# Nanobody interface swaps against a DUF86 protein

The target is a DUF86 domain-containing protein from Acetobacteraceae.

Target sequence: MGRRGTRERLEDIRAAAEDALAFAGELDEAAFAVLAETDRRTYRALKNALAEIGEAVKLLPPDLLGRHPGVDWRGWAGLRDLVSHQYFSLELPRLRPAVADELPFLLAAVRAELGDATHEA

Starting nanobody, numbered sequentially rather than by an antibody scheme: QVQLVESGGGLVQPGGSLRLSCVDSRSDLSRYTSNWYRQAPGKERELVAALGLFDIADYADSVKGRFTISRDNAKNTVYLQMRDLKPEDTAVYYCNLKRRGSREEGPWGQGTQVTVSS

Modelled complex:
């Protein structure tokens, strides 16, 4: 699954990160903290998006990761295990800064690797 | 000039414990990945423990189960709790804070010596 596998992983990360920002980027702190109780559909969608990021990041090659030292790749790779925790809904207050502040760094790196300056072809 | 201050090193017998501290009063630790490195004489510096995004900790295989990284944001302090110390843990230990979103390496301290011998 050479270079095509890496591109597909990057596309998965981009889509999942864009989804996470769309689902939760406009929520204030209080709404975010209780999402599991007040909007289970968005909560499950967010949880799935974060899990997808974690799984795909684990499969990225080390050289790619090294080009983007501003991204905490180990943190993102750990999301799958984190979201699987039985009481994950209690972790939501800690995640809001990541969604608001850290996803853009991940997206910038992923977009750079995809050549997201739109190809004219 | 920003400087990290490591402390807590010393001479200890095998099986003993030490807690290292790293202080930088000008940092908001929630924005940083906190790293502990060590370097023995004649060897390359190696990452020992990292505490990053989502409070996810990662450890070198040689210290897993014996060392614990943590932080206290109110005190702008990162800790490395070392237990069951072995002679091969002898090294200068360095703290390094890497601001997420930055390509620049964060500041380094002068290090603290840990010596494990009978």
């Amino acid at each position: 699954m050479g270079r095509r596998g890496t591109r597909e992983r990057l596309e998965d990360i981009r889509a999942a990160a864009e989804d996470a920002l769309a689902f939760a980027g406009e929520l204030d702190e209080a709404a975010f903290a209780v999402l599991a109780e007040t909007d289970r559909r968005t909560y499950r969608a967010l949880k799935n998006a974060l899990a997808e990021i974690g799984e795909a990041v684990k499969l990225l090659p080390p050289d790619l990761l090294g080009r983007h030292p501003g991204v905490d790749w180990r943190g993102w790779a750990g999301l799958r295990d984190l979201v699987s925790h039985q009481y994950f809904s209690l972790e939501l207050p800690r995640l809001r800064p990541a969604v608001a502040d850290e996803l853009p760094f991940l997206l910038a790196a992923v977009r750079a690797e995809l050549g997201d300056a739109t190809h004219e072809a | 000039q920003v400087q990290l201050v490591e402390s807590g090193g010393g001479l200890v017998q095998p099986g003993g414990s030490l807690r290292l501290s790293c202080v930088d009063s000008r940092s908001d630790l929630s924005r940083y990945t906190s790293n502990w490195y060590r370097q023995a004489p004649g060897k390359e510096r190696e990452l020992v423990a990292a505490l990053g995004l989502f409070d996810i900790a990662d450890y070198a295989d040689s210290v897993k189960g014996r060392f614990t990284i943590s932080r206290d944001n109110a005190k702008n302090t990162v800790y490395l709790q070392m237990r069951d110390l072995k002679p091969e843990d002898t090294a200068v230990y360095y703290c390094n804070l890497k601001r997420r979103g930055s390509r620049e390496e964060g500041p380094w301290g002068q290090g603290t010596q840990v010596t494990v011998s009978s």

All structures and binding outcomes here come from computed models of the complex, not from measurements.

## CDR3 and the target loop around Pro69

Round 1 tries Gly101→Asp + Arg103→Lys on the starting nanobody, the first template. Gly101 makes a backbone-to-backbone hydrogen bond with target Gly70, and Arg103 rests against target Pro69. The variant is predicted to bind far worse, so the template stays. No reliable bound arrangement emerges. An aspartate may be hard to fit where two backbones meet, but its effect can't be separated from the lysine's.

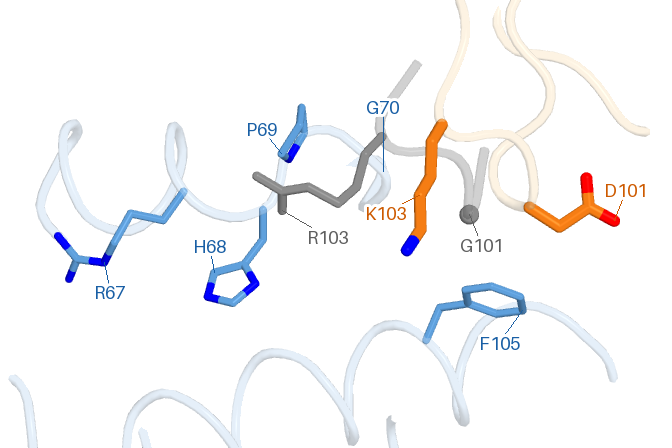
Gly101→Asp + Arg103→Lys, with old side chains in gray, new ones in orange, and target residues including Pro69, Gly70 and Phe105 in blue. These views use one predicted model apiece and draw its polar contacts as dashes; the text follows the consensus of the predictions, so the two can differ.

Round 2 is Lys98→Trp, at a CDR3 position that only grazes target Pro69. The swap is predicted to be tolerated, with no real gain, and isn't kept. The tryptophan lies against Pro69, while binder Arg103 loses its contact with that same proline, so the two changes may cancel.

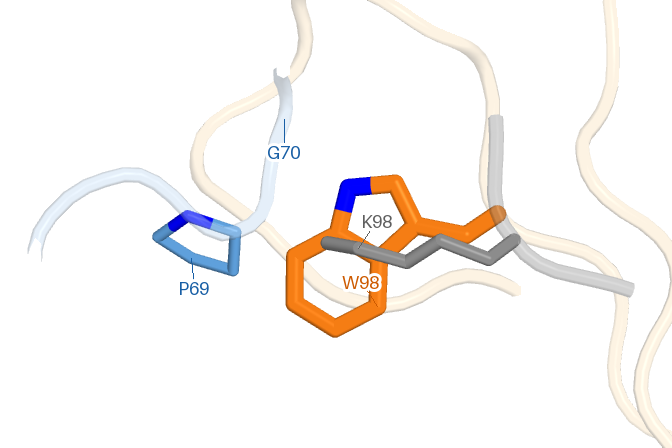
Lys98→Trp beside target Pro69 and Gly70.

## CDR2 and the target helices

Round 3 combines Gly52→Val + Leu53→Ala + Lys98→Trp. In CDR2, Gly52 brushes target Asp72, while Leu53 hydrogen-bonds to Asp72 through its backbone and leans on target Asp72, Trp76 and Glu102. Lys98 has its faint contact with target Pro69. The modelled interaction gets stronger, and this becomes the template.

Val52 now sits against target Arg74 and Gly75, and Trp98 against Pro69. Ala53 gives up Trp76 but keeps the other contacts. Nearby, binder Phe54 trades target Leu82 for Val99 and Glu102, and binder Asp58 loses its close packing with Arg74. Moving bulk from position 53 to 52 may let the loop settle better. Since Trp98 alone is neutral, the CDR2 pair probably matters, though neither swap is isolated.

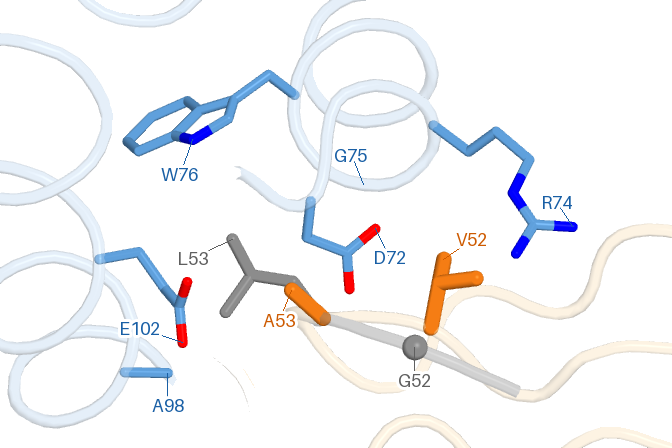
Gly52→Val + Leu53→Ala among target Asp72, Arg74, Gly75, Trp76 and Glu102.

In round 4 the swaps are Phe54→Leu + Asp55→Asn + Ser102→Leu. Phe54 occupies a largely hydrophobic pocket formed by target Gly75, Trp76, Leu79, Leu95, Ala98, Val99 and Glu102. Asp55 forms a salt bridge with target Arg94, and Ser102 skims target Pro69 and Gly70. This design is expected to be a much weaker binder and is dropped. Its placement on the target is uncertain. Leucine would fill less of the pocket and asparagine would remove a charge pair, so there is more than one plausible cause.

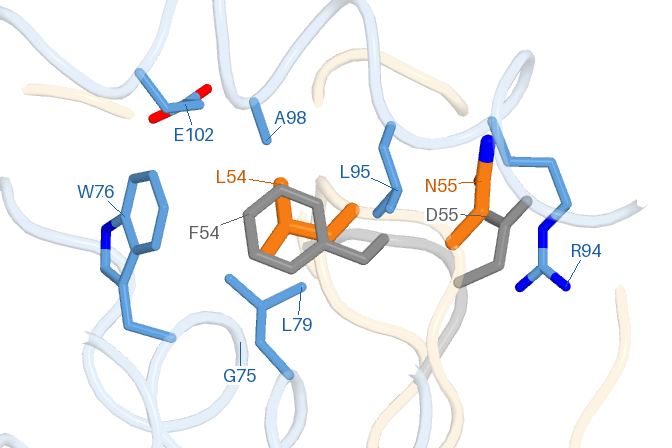
Phe54→Leu + Asp55→Asn with target Trp76, Leu79, Arg94 and Leu95.

Round 5 makes the single swap Ala53→Arg, where the alanine touches target Asp72 and Glu102 and bonds to Asp72 through its backbone. It is predicted to be severely damaging, and alanine stays. The model no longer settles on a binding mode. Two acidic neighbours make arginine look attractive, but a long, charged side chain probably can't be accommodated this close to the target, even though leucine fits in the starting design.

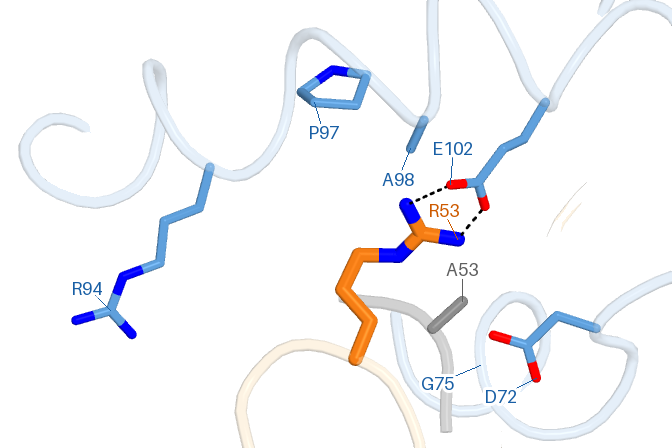
Ala53→Arg near target Asp72, Ala98 and Glu102.

Round 6 tests Phe54→Tyr, adding a hydroxyl to the ring that sits among target Trp76, Leu79, Leu95 and Val99. The modelled interaction gets much weaker, and the swap is discarded. There is no dependable complex to inspect. A likely explanation is that the pocket offers the hydroxyl too little room, or no hydrogen-bond partner to repay the cost of burying it.

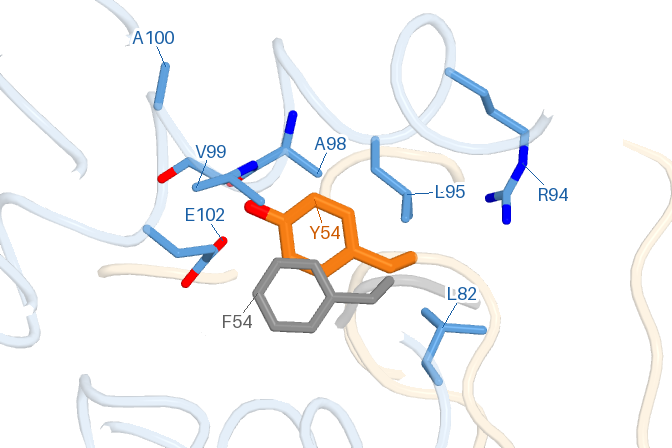
Phe54→Tyr laid onto the earlier design's pose, with target Leu82, Leu95, Ala98 and Val99.

Round 7 pairs Ala50→Asp + Ala53→Ser. Ala50 is just within reach of target Arg74, and Ala53 lies against target Asp72 and Glu102. The pair is predicted to bind far worse, leaving the template unchanged.

Locally, the contacts look appealing: Asp50 forms a salt bridge with Arg74, and Ser53 adds a hydrogen bond to Asp72. However, position 53 loses Glu102, and CDR3 loses both Gly101's bond to target Gly70 and Arg103's contact with target Pro69. The new polar contacts may shift the nanobody at the expense of its other loop.

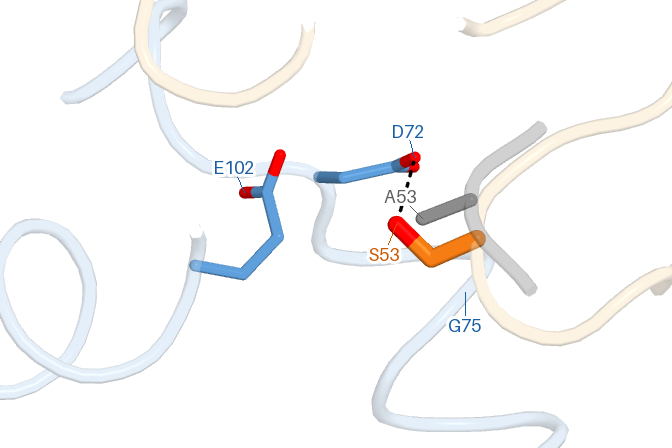
Ala53→Ser with target Asp72, Gly75 and Glu102.

Round 8 brings Val52→Arg + Phe54→Tyr + Gly101→Trp. Val52 contacts target Arg74 and Gly75, Phe54 fills the pocket, and Gly101 bonds to target Gly70. A much weaker binder is expected, and the set is rejected. It can't be placed with any certainty. Tyr54 could be enough to explain that, given round 6, so little can be learned about the other two swaps.

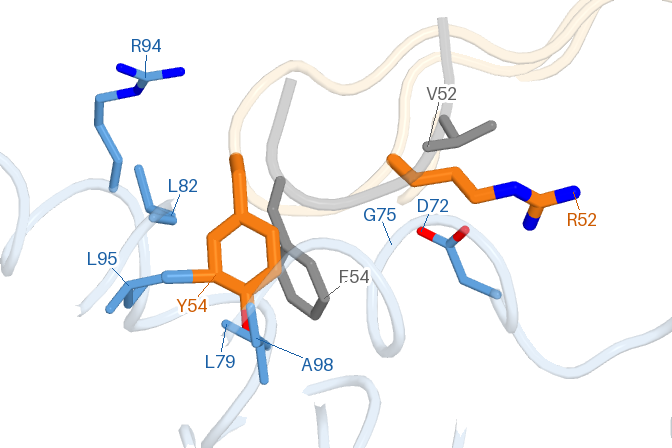
Val52→Arg + Phe54→Tyr near target Asp72, Gly75, Leu79 and Leu95.

## Around target Asp72 and Glu102

Round 9 is Arg100→Lys in CDR3. The arginine lies across target Asp72 and Glu102 and forms a salt bridge with the latter. The variant is predicted to bind worse, so arginine stays.

Lys100 hardly reaches Glu102. Binder Arg103 leaves target Pro69 for Gly70 and Asp72, pairing with the aspartate, while the hydrogen bonds from binder Thr33 to Asp72 and binder Gly101 to Gly70 disappear. Positive charge alone seems insufficient here. Arginine's broad, flat guanidinium group probably spans the two acids in a way that lysine's amine cannot.

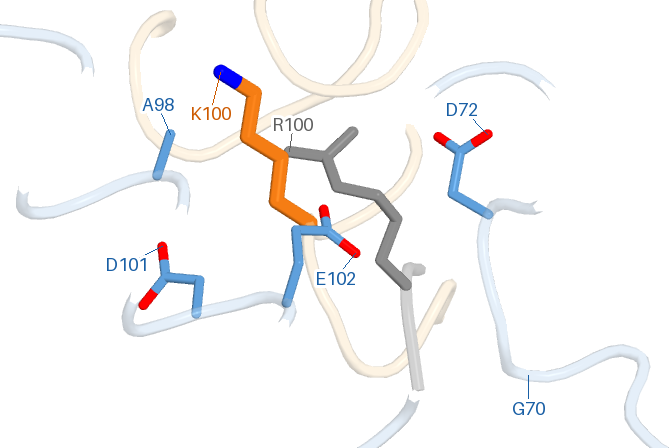
Arg100→Lys with target Gly70, Asp72 and Glu102.

Round 10 applies Thr33→Leu + Asn35→Tyr + Gly101→Asp. In CDR1, Thr33 hydrogen-bonds to target Asp72 and Asn35 lightly touches target Arg74, while in CDR3 Gly101 holds target Gly70. The combination is predicted to be highly damaging and isn't carried forward. No well-defined complex results. Leucine cannot replace threonine's hydroxyl, but the bulky tyrosine or the added charge could also contribute.

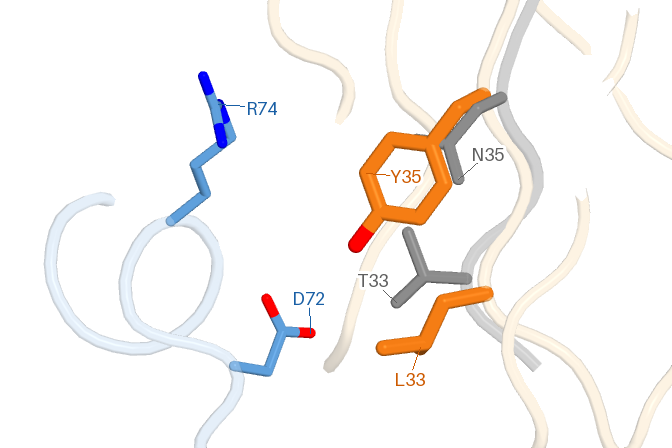
Thr33→Leu + Asn35→Tyr beside target Asp72 and Arg74.

For round 11, the set is Ala53→Asn + Arg100→Lys + Arg103→Tyr. Ala53 and Arg100 both contact target Asp72 and Glu102, and Arg103 meets target Pro69. The modelled interaction gets far weaker, and the template holds. The geometry is too uncertain to read. Lys100 is already unfavorable alone, and the larger drop suggests a further cost from one or both of its companions.

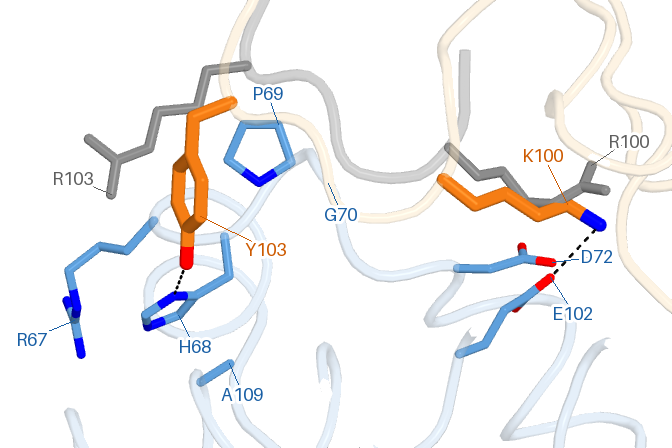
Arg100→Lys + Arg103→Tyr near target Pro69, Gly70, Asp72 and Glu102.

Round 12 tries Thr33→Ile + Val52→Ala + Ser102→Arg. Thr33 bonds to target Asp72, Val52 covers target Arg74 and Gly75, and Ser102 sits at the fringe of target Pro69 and Gly70. This variant is predicted to bind much worse and is set aside. It finds no convincing position on the target. As in round 10, the Thr33 hydroxyl is gone, which is suggestive, though again other swaps come with it.

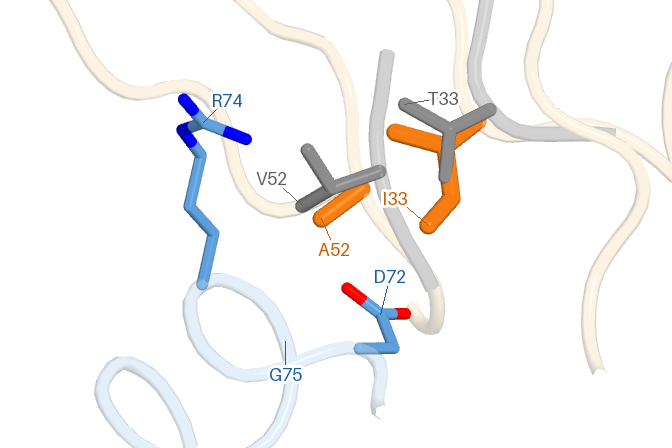
Thr33→Ile + Val52→Ala with target Asp72, Arg74 and Gly75.

## Target Arg74 and the Gly70 loop

Round 13 is Asp58→Asn, at a CDR2 residue that forms a salt bridge with target Arg74. The swap is predicted to be advantageous and joins the template. Asn58 keeps only a marginal contact with Arg74 and nothing is gained elsewhere, so the contacts don't explain the improvement. In general, an exposed salt bridge can be worth little, because water solvates both charges well.

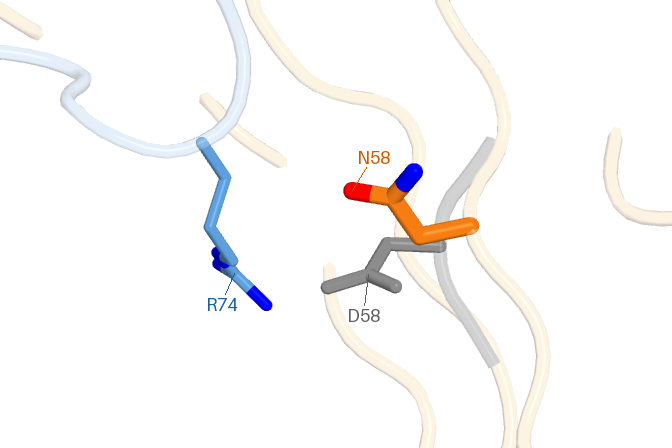
Asp58→Asn beside target Arg74.

Round 14 combines Arg103→Gly + Gly106→Glu in CDR3. In the current template, Arg103 touches target Pro69 and hydrogen-bonds to the backbone of target Arg67, while Gly106 has no consistent target contact. The result is expected to be a stronger binder, and both swaps are carried forward.

Gly103 only brushes target Pro69 and Gly70, and Glu106 makes no lasting contact, but binder Thr33 now fits closely against target Asp72. The glycine may let CDR3 relax, or the change in charge may help indirectly. Neither swap can be credited alone.

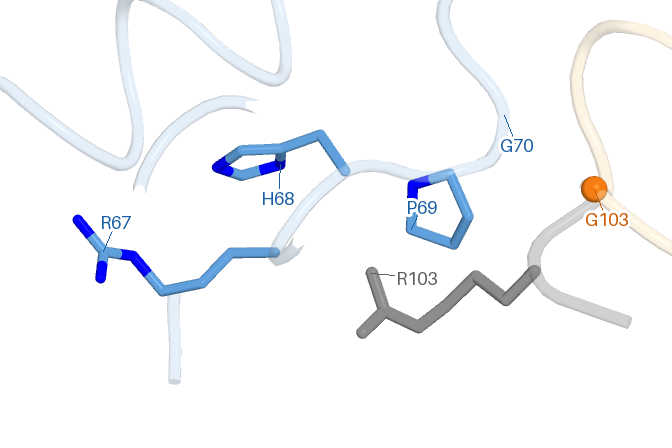
Arg103→Gly alongside target Arg67, His68, Pro69 and Gly70.

Round 15 makes Ala53→Gly + Asn58→Ser + Gly101→Thr. Ala53 sits against target Asp72 and Glu102, Asn58 grazes target Arg74, and Gly101 bonds to target Gly70. The modelled interaction becomes much weaker, and none of the swaps is kept. No trustworthy arrangement is found. Losing the Ala53 methyl group could loosen CDR2, and a branched residue at 101 could distort CDR3.

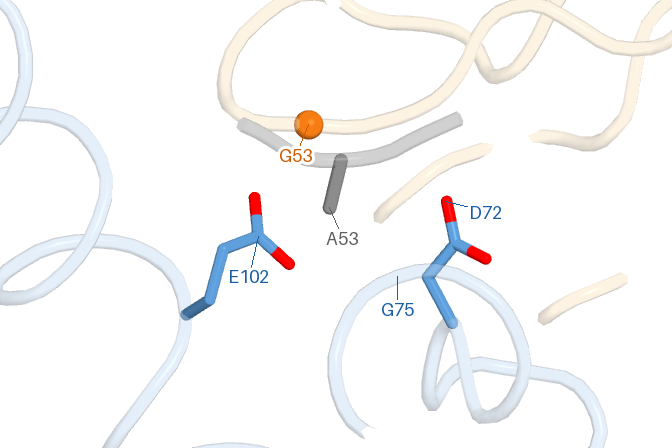
Ala53→Gly laid onto the earlier design's pose, with target Asp72, Gly75 and Glu102.

Round 16 tests Gly101→Leu alone, at the backbone contact with target Gly70. It is predicted to be strongly damaging, so glycine stays.

The backbone hydrogen bond survives, and the leucine even gains contacts with target Asp101, Glu102 and Phe105. Meanwhile, binder Thr33 loses its close fit against target Asp72, and binder Phe54 loses target Val99 and Glu102. A side chain here seems to prop the nanobody away from more valuable contacts. That would fit the poor predictions for the combinations carrying Asp, Trp or Thr at this position.

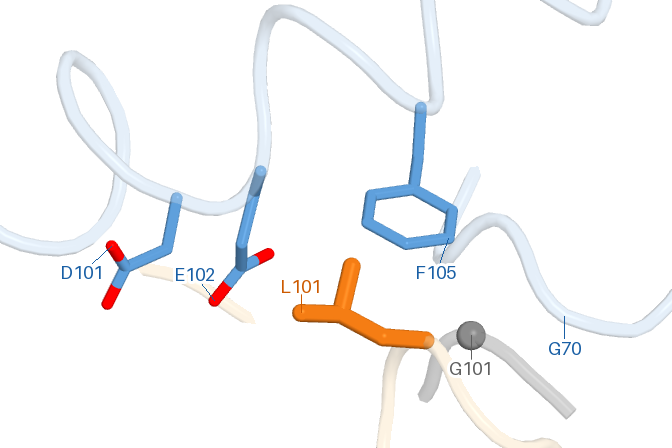
Gly101→Leu with target Gly70, Asp101, Glu102 and Phe105.

## The interface as a whole

The best design is the round 14 template, carrying Gly52→Val + Leu53→Ala + Asp58→Asn + Lys98→Trp + Arg103→Gly + Gly106→Glu. It is predicted to bind far better than the starting nanobody, with a confidently modelled interface.

Its sequence: QVQLVESGGGLVQPGGSLRLSCVDSRSDLSRYTSNWYRQAPGKERELVAALVAFDIANYADSVKGRFTISRDNAKNTVYLQMRDLKPEDTAVYYCNLWRRGSGEEEPWGQGTQVTVSS

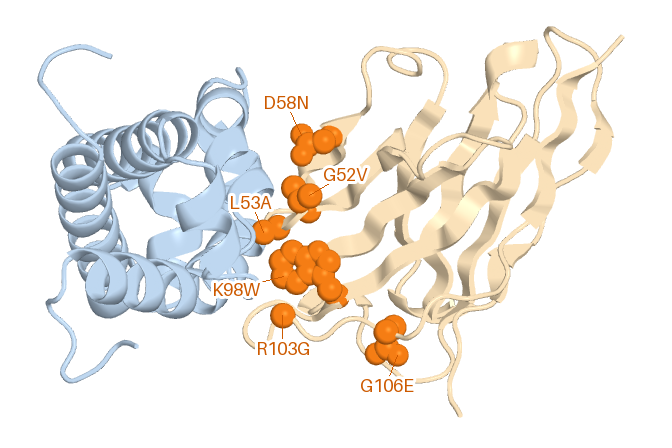
The whole final complex, with the target in pale blue, the binder in pale orange and side chains that differ from the start as orange spheres.

The predictions favor a binder with phenylalanine at 54, filling the pocket lined by target Trp76, Leu79, Leu95 and Val99. Beside it they favor compact, nonpolar Val52 and Ala53, with the backbone of 53 bonded to target Asp72. In the best model, binder Asp55 pairs with target Arg94, and binder Ile56 covers target Gly78 and Leu82.

On the polar side, they favor arginine at 100 across target Asp72 and Glu102, glycine at 101 against the backbone of target Gly70, and probably a hydroxyl at 33 for Asp72. Binder Trp98 rests on target Gly70 and Asp72, and binder Asn35 hydrogen-bonds to target Arg74. Binder positions 58 and 103 don't appear to need a charge.

The swaps to avoid, by these predictions, are tyrosine at 54, arginine at 53, lysine at 100 and added bulk at 101. New contacts also deserve suspicion when they cost the binder its hold on the pocket or on the target's Gly70–Asp72 loop.